User: A lone tyrosine sits on a helix in the site I am studying on the ubiquinone biosynthesis protein from Tetradesmus obliquus.

The target is: MTQAEIMKEVMHGLCRPIGGPALRSLIDAHFDDNVVLKNPLFAVKGKEQLYHLFHAWSGLLDDTVQVLDVAAHGNIVLLKVRHNLLLRPLHMAKHALPAVATQLLTVPLIVNAEVETVQTAAGTRITSWVDDISVYSLIFNIVWPSKLFNFWDVVEGALGQGIVAADKAVSSGYRILQPLLAPHAEAALRSADTLLKQRLGWDAGLSSAASKFWA

The starting minibinder is: EESKLEKLLRAFLYYIFPYRELENEYLRMSFSDINSDEGFAEYRRRFRRLRRNMRNLNIFGIFFLAALARLFFGDDDDFDFDEFFRRFGFRR

A model of the two together, with the target as the first chain:
């Protein structure tokens, strides 16, 4: 197995509720006795602390892990991982919840990790695992701001379909008027794009999107 | 006069743009472009730099959480949002 394949397997095993003996076996097989795991919130040292961390994690959370990207070179492995977190009590009660409710209560969290290894007589052992976590992303995904923004995306989509339907209904009446109106709308959106880029660093593309619709 | 909620919203907006830029770089970070030893080393340096910047923003996030908690669960009028933002190098 490649280092990348091994790290994917380790990541999945650490976060799944595989049981205490299986978790200890996984840690013993892949981690150094003096391993350090760090994230912006805390650090854990040694296999015993690591075991208790992930044992608690699996007891508190249903964590569906997706490894999005991996790069391995020498003794270093870089990982991009998506966690889909649902509190364990909600997971156990999901039979009483609509599927849409469990989806809305599931918290997505993207983590980039740097993993360092060493070769031993018994095989490759992980010595360092450093995670990065966006505290703002975690908070907003827990307290509903990102889900409100996701709901707003649905609303924007529905409004867009309504606008398209209305345009189809009146498009023959507006064929003559569109060449007269489109330049003014594009100029206004180009000004808005410029302002958004200058003030906010946001490349919104409003003018480009608008000219595709007028063509 | 600006309410406590309006002060927190203004504070949030001051942090959203550097947070959003850093978050977008963090999310878009792809390892598939690494084709050489030099490329990997450069990407690791970029990753460590990004991690340091994210850590600084996360420290601010913890203090922002504390301010939010005091707003909703306490009646504490002595929290100075302007001093908080000055300490982290943001505008008043």
């Amino acid at each position: 197995m490649t280092q990348a394949e091994i790290m994917k397997e380790v990541m999945h095993g650490l976060c799944r509720p595989i049981g205490g003996p299986a978790l200890r076996s996984l840690i013993d097989a892949h981690f150094d006795d003096n391993v350090v795991l760090k994230n912006p919130l805390f650090a854990v040292k040694g296999k015993e602390q690591l075991y208790h961390l992930f044992h608690a994690w699996s007891g508190l959370l249903d964590d569906t892990v997706q490894v999005l990207d991996v790069a391995a070179h020498g003794n270093i492995v870089l990982l991009k991982v998506r966690h889909n977190l649902l509190l364990r009590p909600l997971h156990m009660a999901k039979h009483a919840l609509p599927a849409v409710a469990t989806q809305l209560l599931t918290v997505p969290l993207i983590v980039n990790a740097e993993v360092e290894t060493v070769q031993t007589a018994a095989g490759t052992r992980i010595t360092s695992w450093v995670d990065d976590i966006s505290v703002y992303s975690l908070i907003f995904n827990i307290v509903w701001p990102s889900k409100l923004f996701n709901f707003w995306d649905v609303v924007e989509g529905a409004l867009g379909q309504g606008i398209v339907a209305a345009d189809k209904a009146v498009s023959s009446g507006y064929r003559i008027l569109q060449p007269l109106l489109a330049p003014h709308a594009e100029a206004a959106l180009r000004s808005a794009d410029t302002l958004l880029k200058q003030r906010l660093g946001w490349d919104a593309g409003l003018s480009s999107a608008a000219s595709k619709f007028w063509a | 006069e600006e309410s406590k909620l309006e002060k927190l919203l203004r504070a949030f907006l001051y942090y959203i743009f550097p947070y959003r830029e850093l978050e977008n770089e963090y999310l878009r970070m792809s390892f598939s472009d690494i084709n050489s030893d030099e490329g990997f080393a450069e990407y690791r340096r970029r990753f460590r730099r990004l991690r340091r910047n994210m850590r600084n923003l996360n420290i601010f996030g913890i203090f922002f959480l504390a301010a939010l908690a005091r707003l909703f669960f306490g009646d504490d009028d002595d929290f100075d949002f302007d001093e908080f933002f000055r300490r982290f190098g943001f505008r008043r």

What surrounds that tyrosine?

Model: The target's Y136 shares its helix with nonpolar V135, I139 and F140. The site also includes strands carrying L78, K80, N112 and E114, and a loop carrying D132. All structures and binding effects here are computed, with no experimental test. Each design mutates the binder and is compared with the baseline, the best design so far.

User: Would S to A at position 32, with F to H at position 40, strengthen the grip?

Model: No, it is predicted to weaken it, so the start remains the baseline. Binder S32 only grazes target D69, while F40, on the third helix, rests against target A71, H73, I76 and L78. Polar histidine may suit that patch less, but the mutant cannot be placed reliably, so the cause is uncertain.

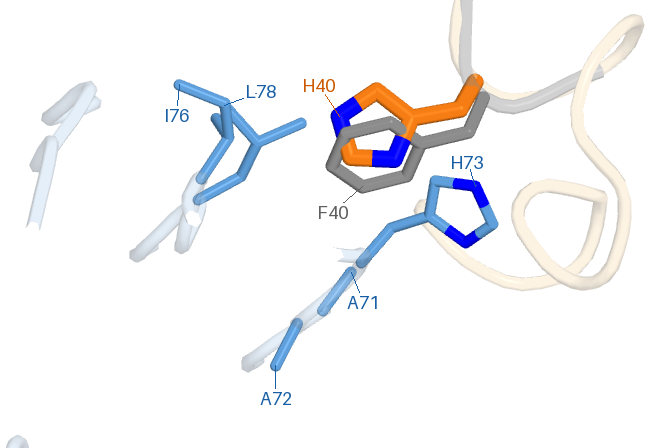
F to H at position 40 near target A71, H73 and L78, with the old side chain gray, the new orange and target residues blue. Dashes in these pictures mark polar contacts in a single prediction; a bond that most other predictions lack is treated as absent in the text.

User: Consider Y to M at position 26 and M to L at position 29. Do they raise, lower or preserve binding?

Model: They raise predicted binding and enter the baseline. The pose shifts, and methionine gives up tyrosine's hydrogen bonds to the target backbone at I110, N112 and D132. In the adjoining binder loop, L29 keeps a backbone bond to target K80 and adds packing on N112. That packing may help, though neither mutation is isolated.

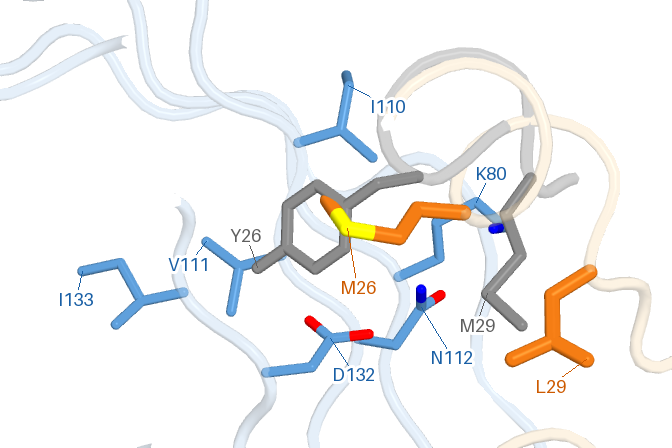
Y to M at position 26 and M to L at position 29, near target K80, N112 and D132.

User: Is R to Y at position 44, with G to V at position 61, an upgrade?

Model: No, it is a predicted downgrade and is dropped. Binder Y44 lies against target I76 and L78, but replaces arginine's salt bridge to E114 with a hydrogen bond. Farther along the helix, V61 gains contact with target Y136, and the pose moves. The lost charge pair may outweigh the added packing.

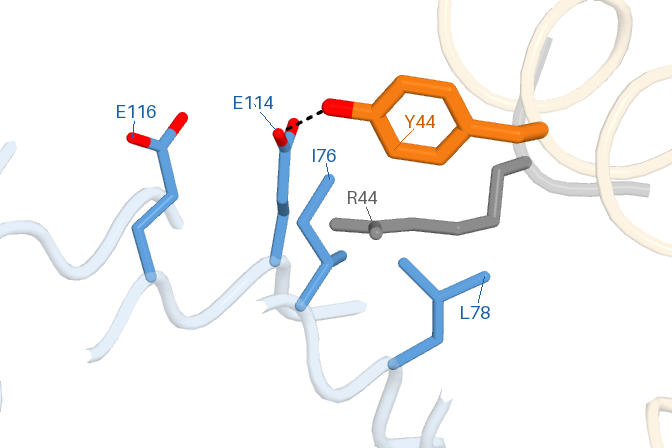
R to Y at position 44, near target I76, L78 and E114.

User: Should R to E at position 20, with F to Y at position 31, bind worse than the baseline?

Model: Yes, it is expected to, so neither stays. Binder position 20 makes no lasting contact either way. Y31 keeps phenylalanine's loop seat against target D69 to A71 and L78 to K80, adding hydrogen bonds to N112 and the L79 backbone. Burying a hydroxyl can be costly, but these contacts do not explain the loss.

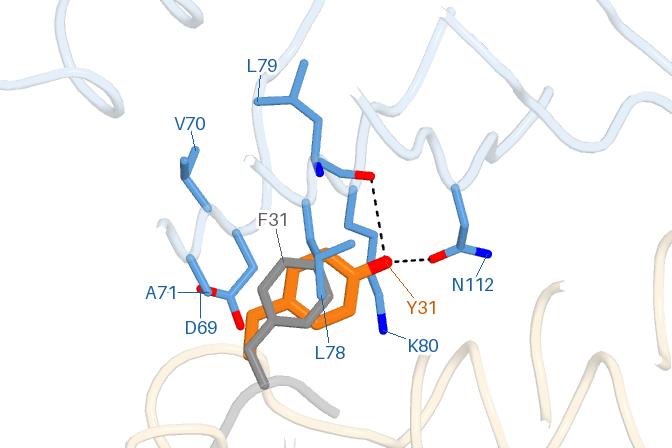
F to Y at position 31, near target D69, L79 and N112.

User: Does M to R at position 26, with F to L at position 72, make a weaker or stronger partner?

Model: Much stronger, the predictions indicate, and this becomes the baseline. Where methionine packs on target D132, arginine adds a salt bridge in a shifted pose. It also hydrogen bonds to target S137 and the I110 and D132 backbone. Binder position 72 stays out of contact, so matching a positive donor to this acidic, polar pocket is the likelier cause.

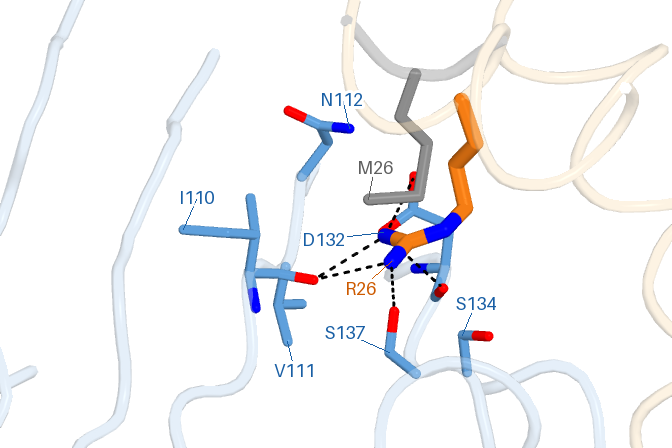
M to R at position 26, near target I110, D132 and S137.

User: How does L to K at position 13, with F to K at position 40, change affinity?

Model: Predicted affinity barely changes, and the baseline stands. Binder position 13 has no stable contact. K40 keeps phenylalanine's contact with target H73 but loses L78, while binder F12, Y19 and R20 gain packing around the target helix. A ring at position 40 seems dispensable here.

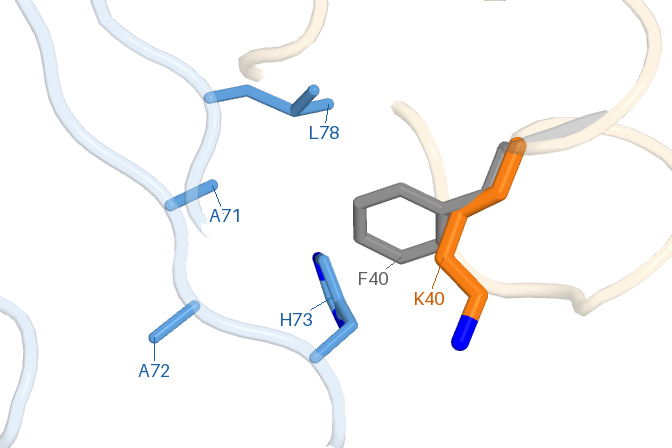
F to K at position 40, near target H73 and L78.

User: Would E to Q at position 6, with R to F at position 51, tighten the grip?

Model: No, modelled binding stays about level, so neither is kept. Binder position 6 remains off the interface. Phenylalanine cannot make R51's hydrogen bonds to the target backbone at N39 and D131, but in a shifted pose it adds packing on K38 and P40. The exchange may roughly balance.

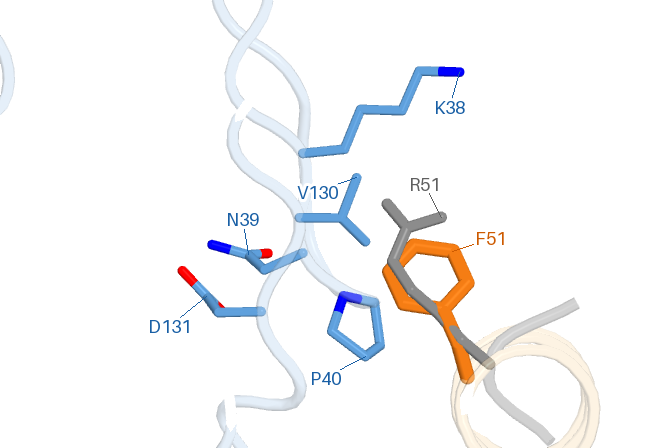
R to F at position 51, near target K38, P40 and D131.

User: Consider E to K at position 23 and I to V at position 62. What happens to binding?

Model: Predicted binding falls sharply, and both are dropped. Binder E23, on the second helix, hydrogen bonds to target S134 and S137. Lysine cannot accept those bonds and pairs with target D153 as the pose changes. The shorter V62 loses isoleucine's contact with target L41 and V135. Either loss could matter.

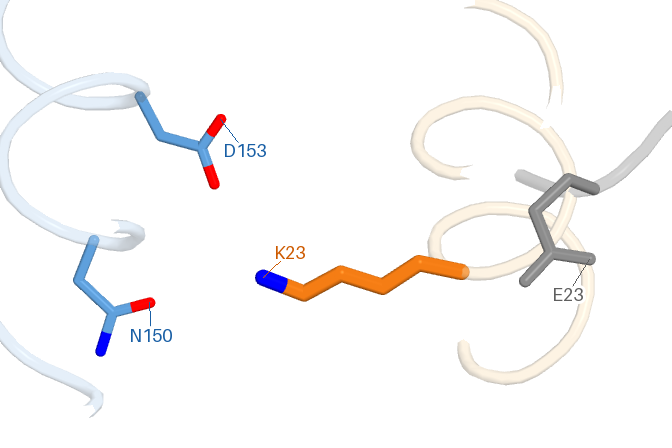
E to K at position 23, near target N150 and D153.

User: Is L to E at position 27, with F to Y at position 47, an upgrade?

Model: No, it is a sideways move in the predictions, and the baseline holds. Binder E27 keeps leucine's contacts with target K80 and I110 and adds a hydrogen bond to S137. Y47 bonds to the target backbone at N112, V130 and D132, but loses phenylalanine's packing on V130 and D131. The new bonds may only repay the cost of shedding water.

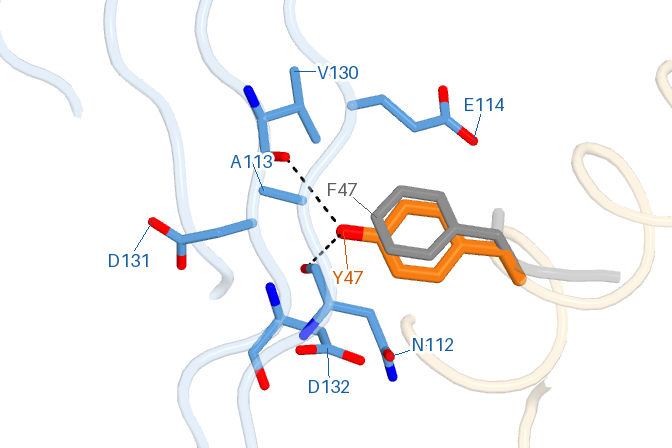
F to Y at position 47, near target N112, V130 and D132.

User: Should N to H at position 58, with G to W at position 61, bind worse?

Model: No, it is expected to bind about the same, and is not adopted. Histidine keeps packing on target L41 and V135 but loses asparagine's hydrogen bonds to the target backbone. Despite its bulk, binder W61 finds no lasting contact. The pose shifts, and binder Y19's new hold on target Y136 may compensate.

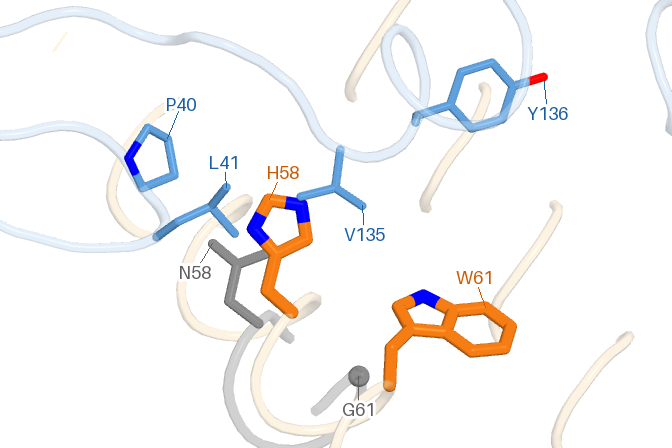
N to H at position 58 and G to W at position 61, near target L41, V135 and Y136.

User: Does R to H at position 20, with M to V at position 54, make a weaker or stronger partner?

Model: Neither, by prediction, so the baseline stays. Binder H20 keeps arginine's packing on target Y136, adds a hydrogen bond to it and reaches F140. V54 settles against target P40 and S134, where methionine makes only glancing contact. Losses elsewhere, including binder R26's bond to the target D132 backbone, may offset this.

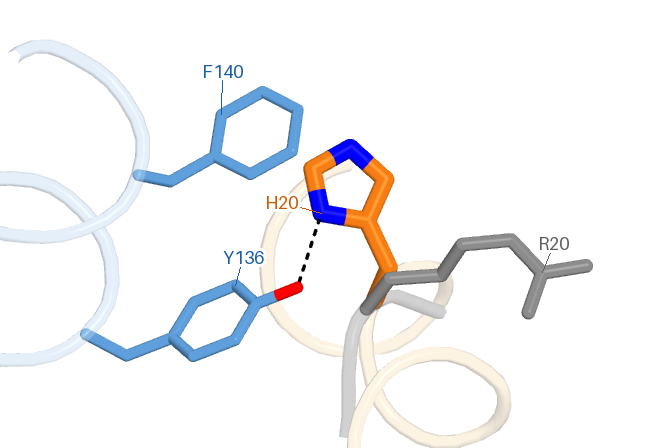
R to H at position 20, near target Y136 and F140.

User: How does E to G at position 1, with I to L at position 62, change affinity?

Model: It raises predicted affinity, and both join the baseline. Binder position 1 stays out of contact, and L62 keeps target V135 but loses L41. Elsewhere, binder F12, Y19 and R20 gain packing on target V143, Y136 and F140. Leucine favors helices more than isoleucine does and may seat the binder better, but the local contacts do not explain the gain.

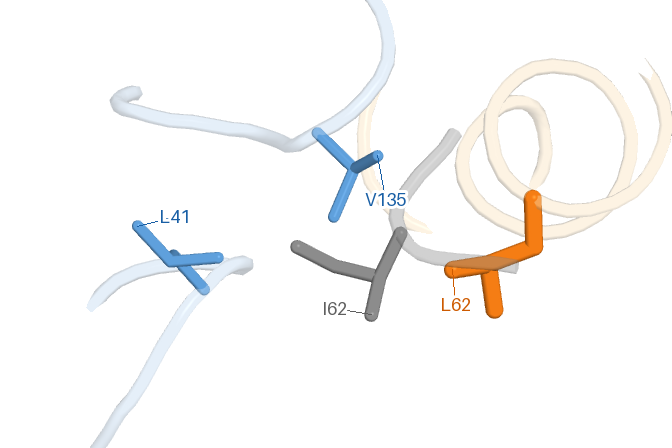
I to L at position 62, near target L41 and V135.

User: Would I to P at position 34, with R to Y at position 44, strengthen the grip?

Model: No, the modelled grip is far weaker, and both are discarded. Binder Y44 again trades the salt bridge to target E114 for a hydrogen bond and packing on I76 and L78. Position 34 has no stable contact, though proline could constrain its loop. Binder F12 also loses target V143 and W144.

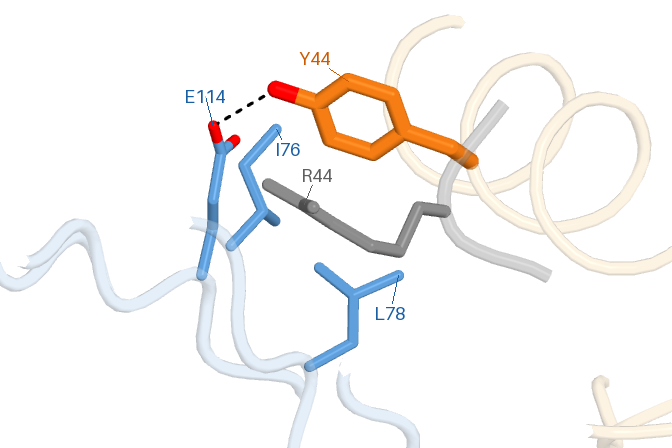
R to Y at position 44, near target I76, L78 and E114.

User: Consider E to G at position 23 and R to N at position 51. Is binding raised, lowered or preserved?

Model: It is greatly lowered in the predictions, so the baseline remains. Glycine removes binder E23's hydrogen bonds to target S137 and N141 and its packing on F140, and may loosen the helix. The shorter N51 still bonds to the target D131 backbone but loses N39 and V130, and the pose shifts. Both severe losses involving position 23 suggest its glutamate matters, though neither isolates it.

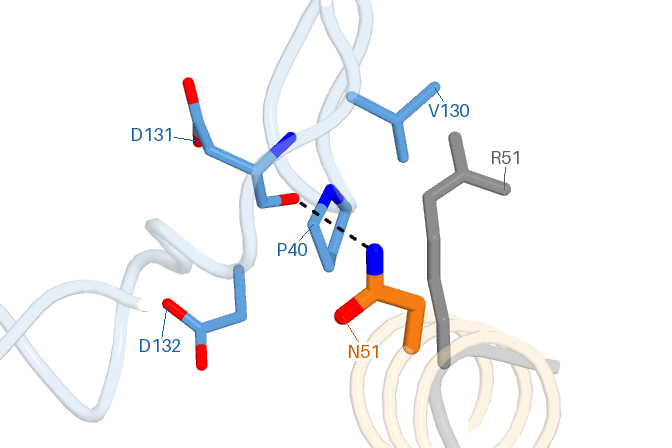
R to N at position 51, near target P40, D131 and D132.

User: Is R to Y at position 44, with F to Y at position 47, an upgrade?

Model: No, it is a large predicted downgrade and is set aside. In a shifted pose, binder Y47 adds hydrogen bonds to the target backbone at N112, E114 and V130, while Y44 forfeits the salt bridge to E114. Since Y47 is tolerated in an earlier pairing, position 44 is the stronger suspect.

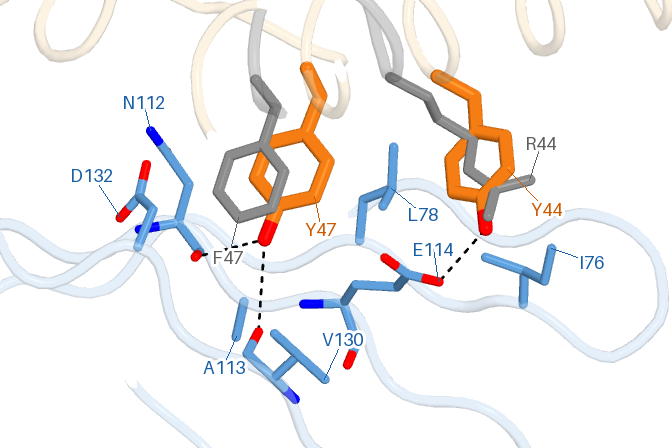
R to Y at position 44 and F to Y at position 47, near target L78, N112 and E114.

User: Should R to Y at position 44, with M to N at position 54, bind worse?

Model: Yes, far worse by prediction, so neither stays. Binder N54 turns methionine's light contact into a hydrogen bond to the target D132 backbone, but Y44 again lacks the salt bridge. Tyrosine there accompanies a loss with every partner tried, suggesting that target E114 prefers a positive neighbor.

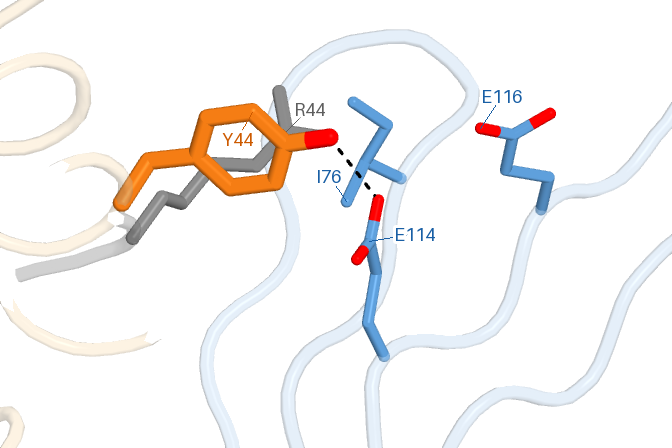
R to Y at position 44, near target I76 and E114.

User: Does L to V at position 29, with Y to K at position 43, make a weaker or stronger partner?

Model: Weaker, the model suggests, and the baseline is unchanged. Binder V29 keeps leucine's contacts with target K80 and N112. Lysine only brushes target L78, where Y43's ring rests. The pose shifts and binder F12 loses target V143 and W144, so reduced nonpolar packing is a plausible cause.

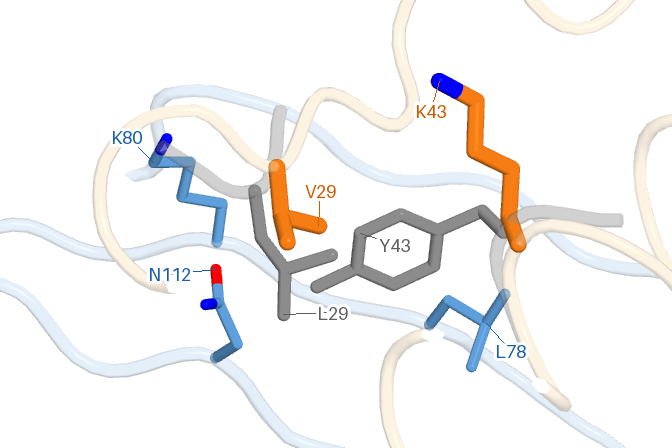
L to V at position 29 and Y to K at position 43, near target L78, K80 and N112.

User: Which design is best overall?

Model: It is the baseline carrying G1, R26, L29, L62 and L72, predicted to bind far better than the start, with a confidently modelled interface.

Its sequence is: GESKLEKLLRAFLYYIFPYRELENERLRLSFSDINSDEGFAEYRRRFRRLRRNMRNLNIFGLFFLAALARLLFGDDDDFDFDEFFRRFGFRR

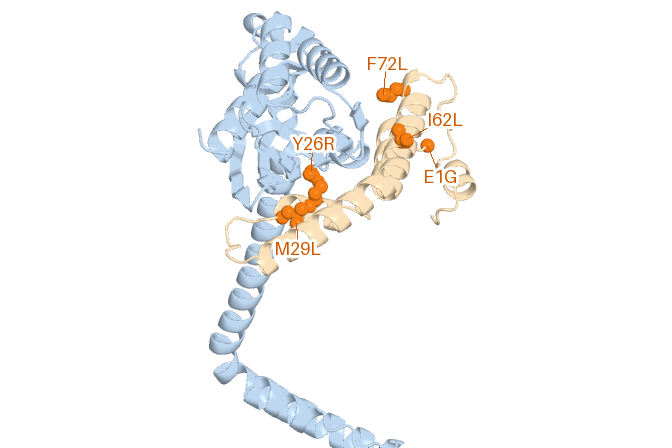
The whole final complex, with the target pale blue, the binder pale orange and side chains that differ from the start as orange spheres.

User: What does this target want from a binder?

Model: The predictions favor matched polar groups amid nonpolar packing. That means binder arginines at 26 for target D132 and at 44 for target E114, and glutamate at 23 for target S137 and N141. Binder F31 and Y43 cover the strands around target L78, supported by L29 on N112. Binder F12, I16 and L62 lie along the target's stretch from V135 to W144. Binder positions 40, 47 and 51 tolerate some exchanges.

The predictions disfavor designs with tyrosine at 44 or lysine or glycine at 23 and, less firmly, those with histidine at 40, tyrosine at 31, lysine at 43 or valine at 62. Because the mutations come in pairs, each preference is an inference, and extra hydrogen bonds do not reliably improve predicted binding.